Side-chain swaps in a nanobody against an SMI1/KNR4 family protein

The target, a bacterial SMI1/KNR4 family protein or one domain of it: MAPNDIATIESALGFFLPKSYVDVVTNYPAELANTEAPDFGLFDDPTLIIDANRTVRTDGYCGEPWPDQYVIIGENGCGDYYVVTKNATQFSVGFADHEAMECNPFASNLDEFVAKLIVEQNGG

The starting nanobody: EVQLVESGGGVVQPGGSLRLSCVASRITVSDYNMAWYRQTPGNQRDWLATISRRGRTKYADSVKGRFTVSRDNAKNTVYLQMNSLRPEDTALYYCRDLRTGYWGQGTLVTVSS

Computed backbone of the complex, before any changes:
Amino acid sequence: MAPNDIATIESALGFFLPKSYVDVVTNYPAELANTEAPDFGLFDDPTLIIDANRTVRTDGYCGEPWPDQYVIIGENGCGDYYVVTKNATQFSVGFADHEAMECNPFASNLDEFVAKLIVEQNGG
Amino acid sequence: EVQLVESGGGVVQPGGSLRLSCVASRITVSDYNMAWYRQTPGNQRDWLATISRRGRTKYADSVKGRFTVSRDNAKNTVYLQMNSLRPEDTALYYCRDLRTGYWGQGTLVTVSS
């Protein structure tokens, strides 16, 4: 994802993306790039990122208002989202379950998140 | 509002095939992740397959190798091709737009000898 794409996303959403997240997606992991992960893991498409984050803020998620601090960074293909927190300098990746609006810990940081996705692509 | 209409269900013998259709209105199916679910009596709806915006596909283990999700952008339609059907595939089948969460009304598939 190019730096210009980040500016496009931030302008469309009306908030800044966390720096650590920006660093990962502007240097998108090569081991994920040619897998299912851009669609079913970590998004690499500005339109997908914008649409997902706008929709939950406009329409809610699972019948509940979306907590504004959470930024969608990907999905698992089953209607669940991977999220990060807007203002965290070092942050965990959460998992928002589409059947209940609960954000459960998924990974302690983005490096671990990426590592989990790489394992999933190799074993899944 | 978004509307999803499933069709193509029916009665089929074990080992048979069916193709389900999901025609969408007020959304373009190629702009969103679209999924198929099914519901059996006494159970929750189970996820089966997803086709991503980019055309990548993902399947539940129970249907991998037997079911294929696809789409026809010109008809604004998502398909579920179901092969090697088993009695346990008997269910009400739904499509879903994963971004907005809208469900169709479902189409019934009965697999029985």
């Amino acid at each position: 994802m190019a730096p210009n794409d980040i500016a496009t996303i931030e302008s469309a959403l009306g908030f800044f993306l966390p720096k650590s997240y920006v660093d990962v997606v502007t240097n998108y992991p090569a081991e994920l790039a040619n897998t299912e992960a851009p669609d079913f893991g970590l998004f690499d498409d500005p339109t997908l990122i914008i649409d997902a984050n706008r929709t939950v803020r406009t329409d809610g998620y699972c019948g509940e208002p979306w907590p504004d601090q959470y930024v969608i960074i990907g999905e698992n293909g089953c209607g669940d989202y991977y999220v990060v927190t807007k203002n965290a300098t070092q942050f965990s990746v959460g998992f928002a379950d589409h059947e209940a609006m609960e954000c459960n810990p998924f990974a302690s940081n983005l490096d671990e998140f990426v590592a989990k996705l790489i394992v999933e692509q190799n074993g899944g | 509002e978004v509307q999803l209409v499933e069709s193509g269900g029916g009665v089929v013998q074990p080992g048979g095939s069916l193709r389900l259709s999901c025609v969408a209105s007020r959304i373009t199916v190629s702009d969103y992740n679209m999924a198929w679910y099914r519901q059996t009596p006494g159970n929750q709806r189970d996820w089966l397959a997803t086709i991503s915006r980019r055309g990548r596909t993902k399947y539940a283990d129970s249907v991998k190798g037997r079911f294929t999700v696809s789409r026809d952008n010109a008809k604004n339609t998502v398909y579920l091709q179901m092969n090697s059907l088993r009695p346990e595939d008997t269910a009400l089948y739904y499509c879903r737009d994963l971004r907005t969460g809208y469900w169709g009304q479902g189409t019934l598939v009965t697999v029985s000898s």

The site on the target is rich in acidic residues. One stretch carries E36, D39, F40, D44 and D45. A helical stretch presents L48, D51, A52, T55 and D59, followed by a loop holding Y61 and C62. Strand residues E75 and Y81 flank another loop, which includes N76, G77, C78 and G79.

Residues are numbered sequentially along each chain, not by an antibody scheme. Each trial alters the reference, meaning the best design so far. All structures and binding changes here come from computation, not from laboratory measurement.

1. K58Y replaces a CDR2 lysine that lies against target F40 and hydrogen-bonds to the backbone of target N76. Is this variant predicted to bind worse? Result: Yes, worse, and the starting design remains the reference. The variant cannot be placed reliably on the target. A rigid ring may be unable to reach the backbone as the flexible lysine does.

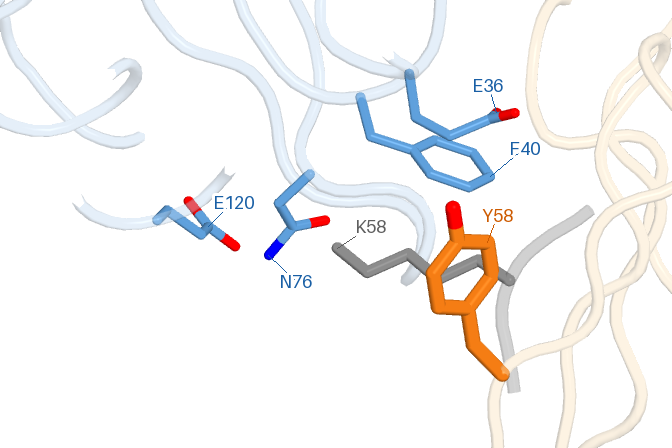
K58Y, with the old side chain in gray, the new one in orange, and target E36, F40, N76 and E120 in blue. Throughout, dashed lines are the polar contacts of just the one model drawn; only those that persist from model to model count as bonds in the text.

2. S52T adds a methyl group to a CDR2 serine nestled against target D39 and F40. Could you say whether this favours binding? Result: No, it is predicted to be unfavourable, and serine stays. No dependable complex emerges, but one reading is that the space is too tight for a branched side chain.

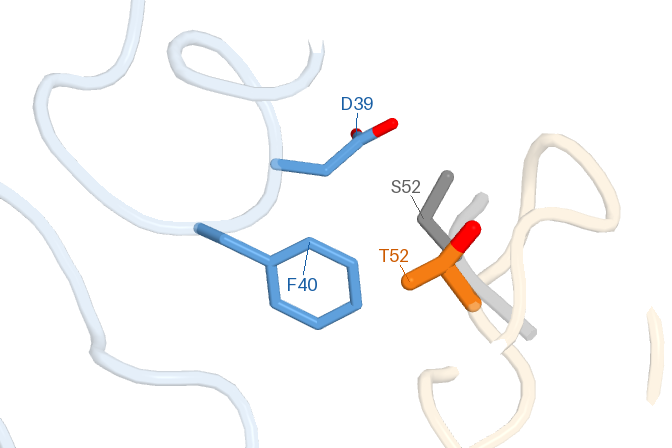
S52T beside target D39 and F40.

3. R96L replaces a CDR3 arginine that only grazes target H98. What is the impact on binding strength? Result: Computed strength is about the same, and the swap is not kept. Leucine makes no lasting target contact, while binder R99 picks up target A52. The arginine at 96 seems to contribute little in this design.

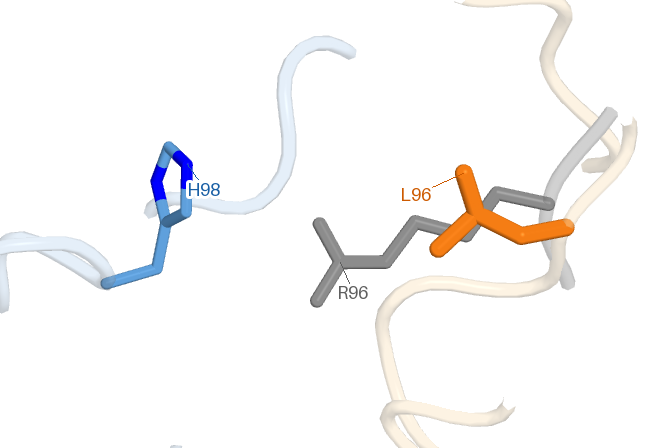
R96L beside target H98.

4. R99W puts an indole ring in place of a CDR3 arginine resting on target D51 and T55. Would you regret ordering it? Result: No, predicted binding improves, and this becomes the reference. W99 lies against target L48, D51, A52 and Y81, hydrogen-bonds to E75, and bonds through its backbone to Y81. Elsewhere, binder R54 gains a hydrogen bond to the target's P38 backbone, binder R56 meets target F40, and binder T100 pairs backbones with target C62. The broad ring probably helps by spanning the helix and strand surfaces while still offering a hydrogen-bond donor.

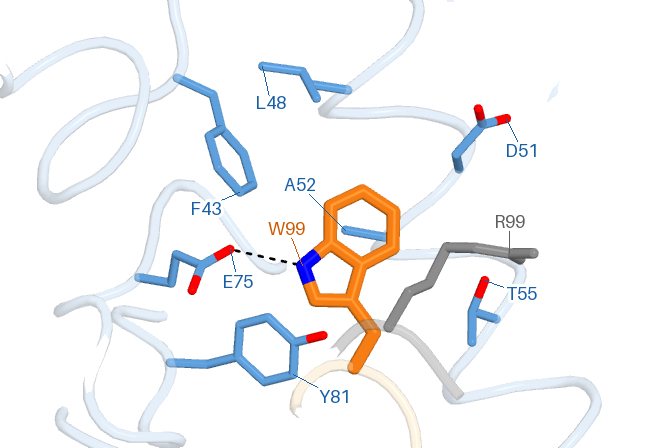
R99W among target L48, D51, A52, T55, E75 and Y81.

5. T100M changes the CDR3 threonine whose backbone bonds to that of target C62. Does it undermine what the reference does well? Result: Yes, modelled binding is worse, so the reference stands. M100 merely brushes target T55 and D59, and the C62 bond is gone. Binder W99 loses target Y81, and binder R54 loses its bond to target P38. In this setting, the longer side chain may pull CDR3 out of position.

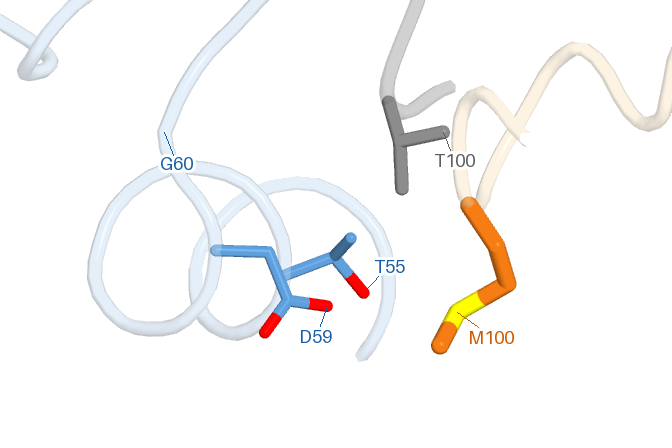
T100M near target T55, D59 and G60.

6. D31E, N33T, T50V and T100M come together. In CDR1, D31 has no stable contact and N33 hydrogen-bonds to target E75. In CDR2, T50 touches target F40 and bonds to the G77 backbone, while T100 in CDR3 pairs backbones with target C62. Is this variant going to bind worse? Result: No, it is predicted to bind far better, and all four swaps enter the reference. E31 still has no steady partner. T33 keeps the bond to target E75 and also presses against it, and V50 sits on target F40 and G77 without the hydrogen bond. M100 now rests on target T55 and D59 with the C62 bond intact. Binder K58 adds target E36, and binder W99 adds target T55. Closer packing plausibly explains the gain, but no single swap can claim it. Since T100M alone does worse, its effect appears to depend on the accompanying swaps.

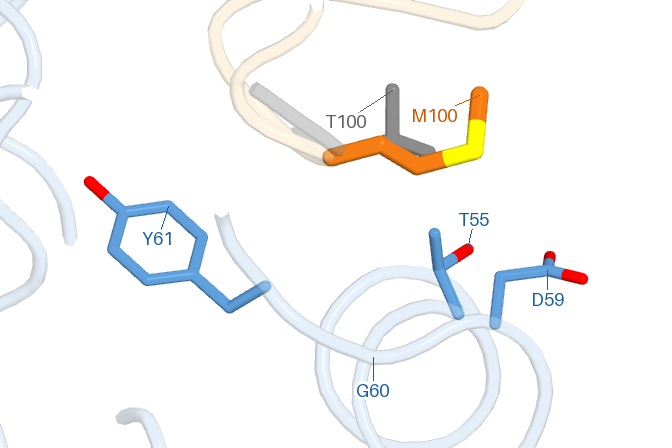
T100M with target T55, D59, G60 and Y61.

7. Y32W, R53M, R56G and L98K span all three CDRs. Binder Y32 skims target T55, and binder R53 touches target L48 and forms a salt bridge with D51. Binder R56 lies along target E36, D39 and F40, pairing with the charge of D39, and binder L98 covers target G77 to G79. Is this set favourable for binding? Result: No, it is strongly unfavourable in the prediction and is dropped. No trustworthy pose is found. Removing two arginines from an acidic site and placing a charge against the target's G77 loop could both hurt, but the effects cannot be separated.

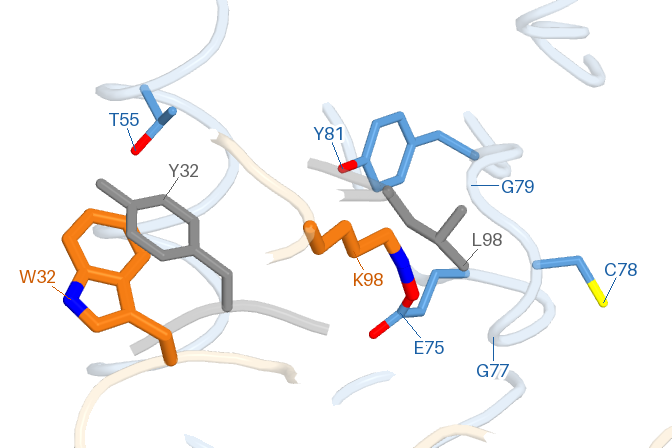
L98K and Y32W with target T55, E75, G77, C78, G79 and Y81.

8. W99H shrinks the CDR3 residue that contacts target L48, D51, A52, T55, E75 and Y81. How does binding strength respond? Result: Predicted strength falls sharply, and tryptophan stays. H99 hydrogen-bonds to target E75, Y81 and the C62 backbone and touches G79 and Y81, but it leaves the helix. Binder W47, K58 and L98 also lose contacts with target N76 or G77. Hydrogen bonds apparently cannot make up for the larger ring's coverage.

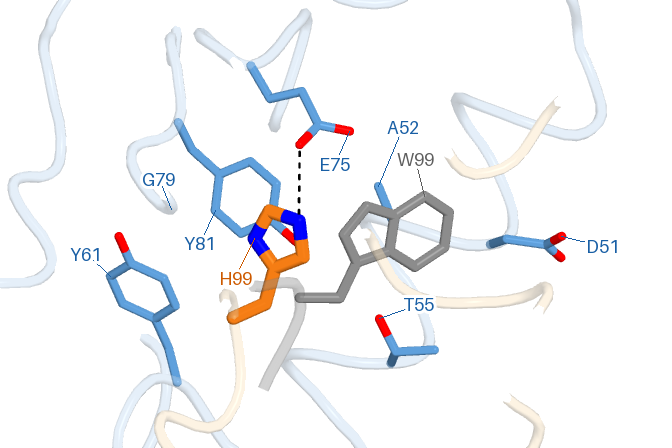
W99H among target D51, A52, T55, Y61, E75, G79 and Y81.

9. R54Y replaces a CDR2 arginine that forms salt bridges with target D39 and D44 and bonds to the P38 backbone. Is this an order you would regret? Result: Probably, as modelled binding gets much worse, and the reference is unchanged. The nanobody shifts, with Y54 leaning on target L48. Binder R53 loses target L48, binder R56 its bridge to target D39, and binder K58 its bond to target N76. The arginine's charge likely anchors CDR2 on the acidic patch.

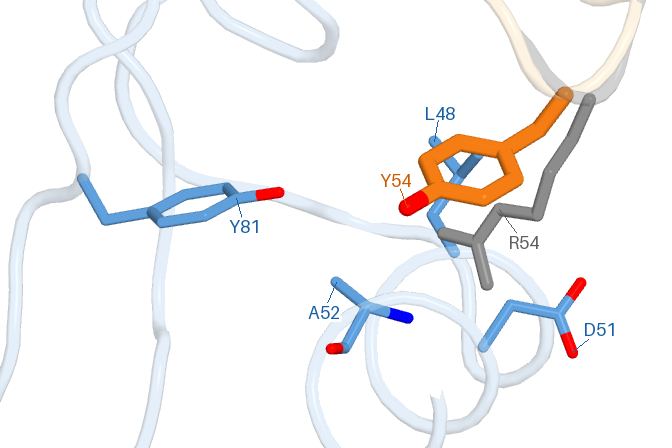
R54Y, with the old binder laid onto the new pose, near target L48, D51, A52 and Y81.

10. W99D puts a short acid in place of the tryptophan that reaches from the target's L48 helix to E75 and Y81. Does it undercut the reference? Result: Yes, severely by the computed outcome, and it is discarded. The variant has no convincing placement. Aspartate presumably gives up the ring's packing while bringing negative charge near target D51 and E75.

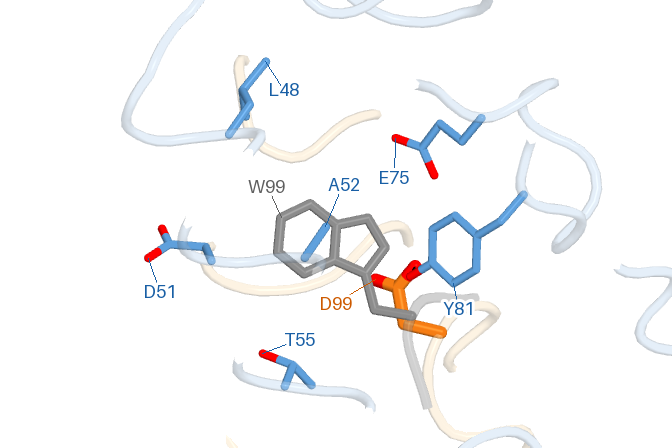
W99D with target L48, D51, A52, T55, E75 and Y81.

11. V50T and M100T restore two threonines, alongside W99K and G101F. Binder V50 touches target F40 and G77, and binder W99 spans the target's helix, E75 and Y81. Binder M100 contacts target T55, D59 and C62, and binder G101 just reaches C62. Is this variant expected to bind worse? Result: Yes, far worse, and none of the swaps is kept. T50 regains its bond to target G77 and F101 finds target Y61 and G79, but K99 only grazes target T55 and T100 has no stable contact. Binder T33, R53 and L98 each lose some packing. Given the other swaps at 99, losing tryptophan is a likely cause, though it is not isolated here.

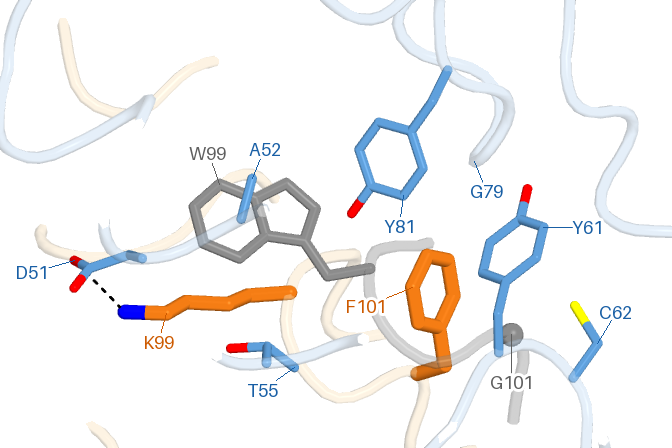
W99K and G101F among target D51, A52, T55, Y61, C62, G79 and Y81.

12. S52N and T57L in CDR2 join G101T and Y102I in CDR3. Binder S52 hydrogen-bonds to target D39 and fits against D39 and F40. Binder T57 and G101 lightly touch target F40 and C62 respectively, and binder Y102 has no regular partner. Would you call the combination favourable? Result: No, it is predicted to be highly unfavourable, and the reference holds. With no reliable pose, contacts cannot assign the blame. S52N is a suspect because it alters the most engaged of the four residues.

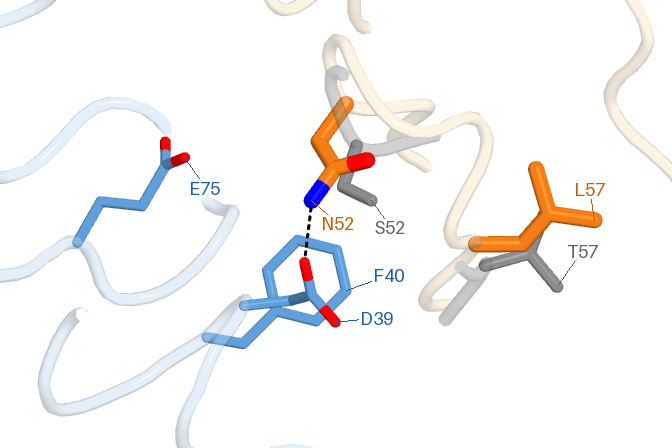
S52N and T57L near target D39, F40 and E75.

13. S52L changes only that serine, tucked against target D39 and F40. What happens to binding strength? Result: Computed strength drops steeply, and serine is retained. The complex is again too uncertain to read. Leucine's side chain cannot hydrogen-bond to target D39, but threonine keeps a hydroxyl and also does worse, so size is probably the shared problem.

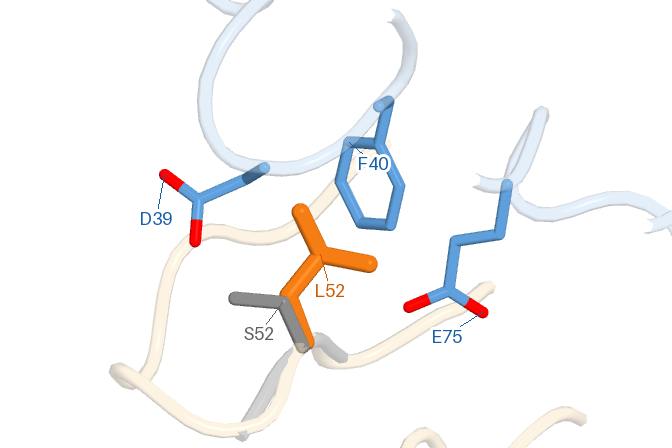
S52L, with the variant laid onto the earlier design's pose, beside target D39, F40 and E75.

14. L98P replaces the CDR3 leucine lying across target G77, C78 and G79. Would ordering it be cause for regret? Result: Probably, since predicted binding is far worse, and leucine stays. P98 touches only target G79. Binder R53 trades target D51 for a salt bridge with E75, and binder W99 loses target L48 while gaining Y61. Proline covers less of the loop, and its constrained backbone may redirect the neighbouring tryptophan.

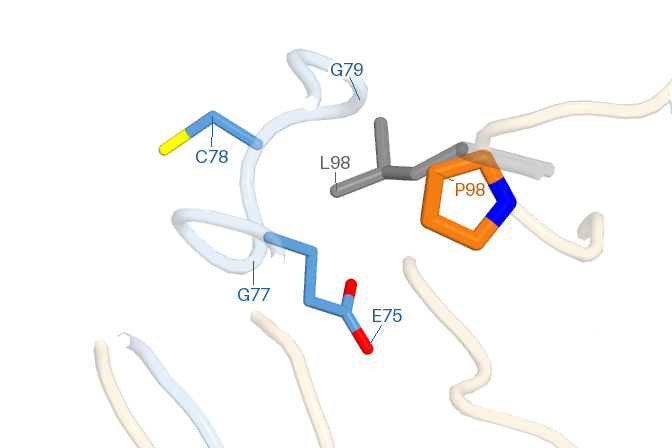
L98P with target E75, G77, C78 and G79.

15. R53E reverses the charge of the CDR2 arginine that rests on target L48 and forms a salt bridge with D51. Does it undermine the reference's interface? Result: Yes, modelled binding is much weaker, and the swap is set aside. E53 still touches target L48, as binder R54 now does too, but its carboxylate sits close to that of target D51. Repulsion between the two acids is the likely cost.

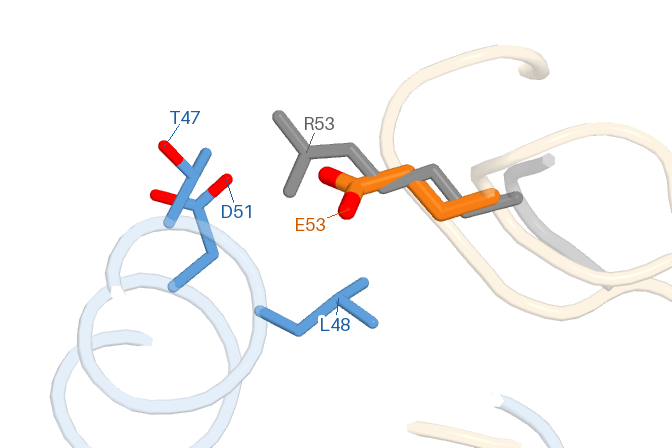
R53E beside target T47, L48 and D51.

16. T33F puts an aromatic ring in place of the CDR1 threonine that touches and hydrogen-bonds to target E75. Will this variant bind worse? Result: Yes, far worse in the prediction, so threonine remains. F33 reaches target D39, F40, L48 and E75 but makes no hydrogen bond. Binder K58 loses its packing with target E36, and binder W99 and M100 lose theirs with target T55. The ring may cover an acid without satisfying it, while wedging other contacts apart.

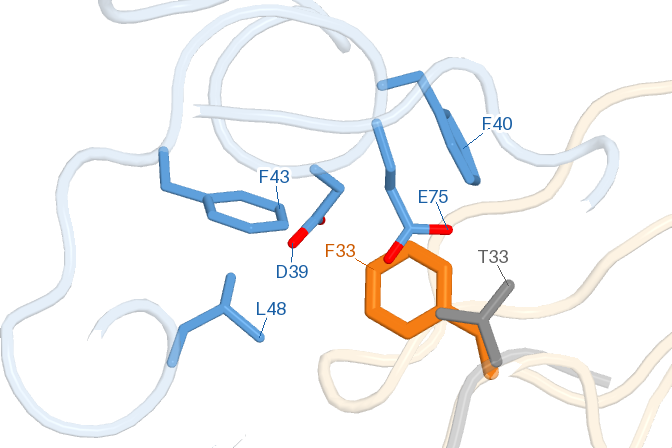
T33F among target D39, F40, F43, L48 and E75.

17. R53V puts a small hydrophobic side chain in place of the arginine that contacts target L48 and pairs with D51. What is the effect on binding strength? Result: Predicted strength increases, and this becomes the reference. V53 keeps target L48 and gives up D51. Binder R54 also settles against L48, while binder K58 loses its packing with target E36 but has a salt bridge to it. The bridge to D51 appears dispensable, and a compact neutral residue may suit L48 without the repulsion that glutamate brings. The new R54 contact also appears with R53E, so it cannot explain the outcome by itself.

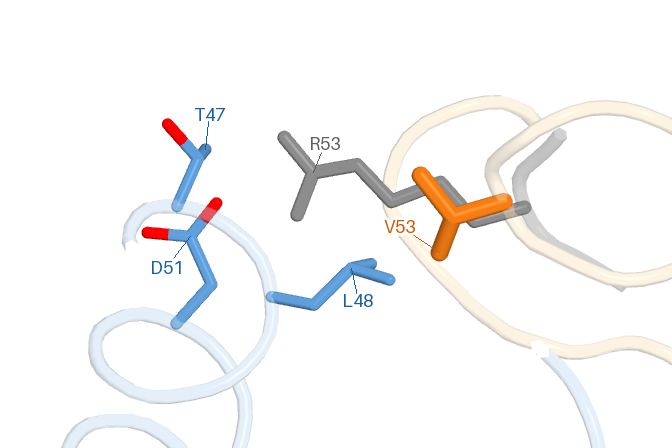
R53V beside target T47, L48 and D51.

The best design overall carries D31E, N33T, T50V, R53V, R99W and T100M, and is predicted to bind far better than the start, with a confidently modelled interface. Its sequence: EVQLVESGGGVVQPGGSLRLSCVASRITVSEYTMAWYRQTPGNQRDWLAVISVRGRTKYADSVKGRFTVSRDNAKNTVYLQMNSLRPEDTALYYCRDLWMGYWGQGTLVTVSS

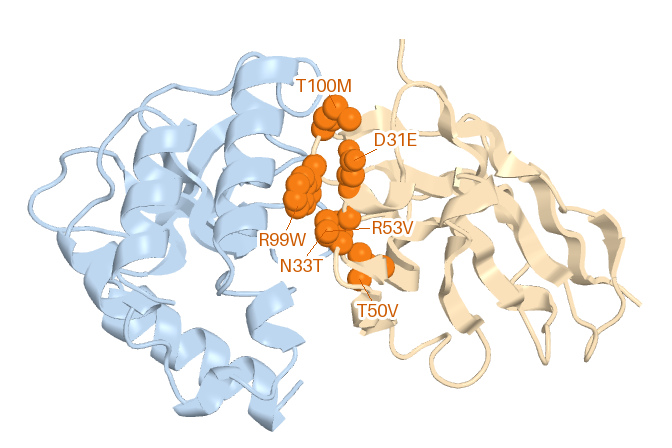
The whole final complex, with the target in pale blue, the binder in pale orange, and side chains that differ from the start as orange spheres.

Against this target, the predictions favour a hydrophobic CDR3. Tryptophan at binder position 99 links the target's helix to E75 and Y81, and leucine at binder position 98 covers the target's G77 loop. Methionine at 100 is favoured only as part of a set with binder E31, T33 and V50, in which threonine bonds to target E75 and valine meets target F40. Framework residues Y37 and W47, never varied, bond to the backbone of the same target loop.

In CDR2, the predictions favour a small serine at 52, a compact hydrophobic residue at 53, arginine at 54 and lysine at 58. The last two, with binder R56, face target E36, D39 and D44, although R56 is never changed alone. The binder swaps they argue against are added bulk at 52, aromatic rings at 33, 54 or 58, proline at 98, smaller residues at 99, and acids at 53 or 99, close to the target's own negative charges.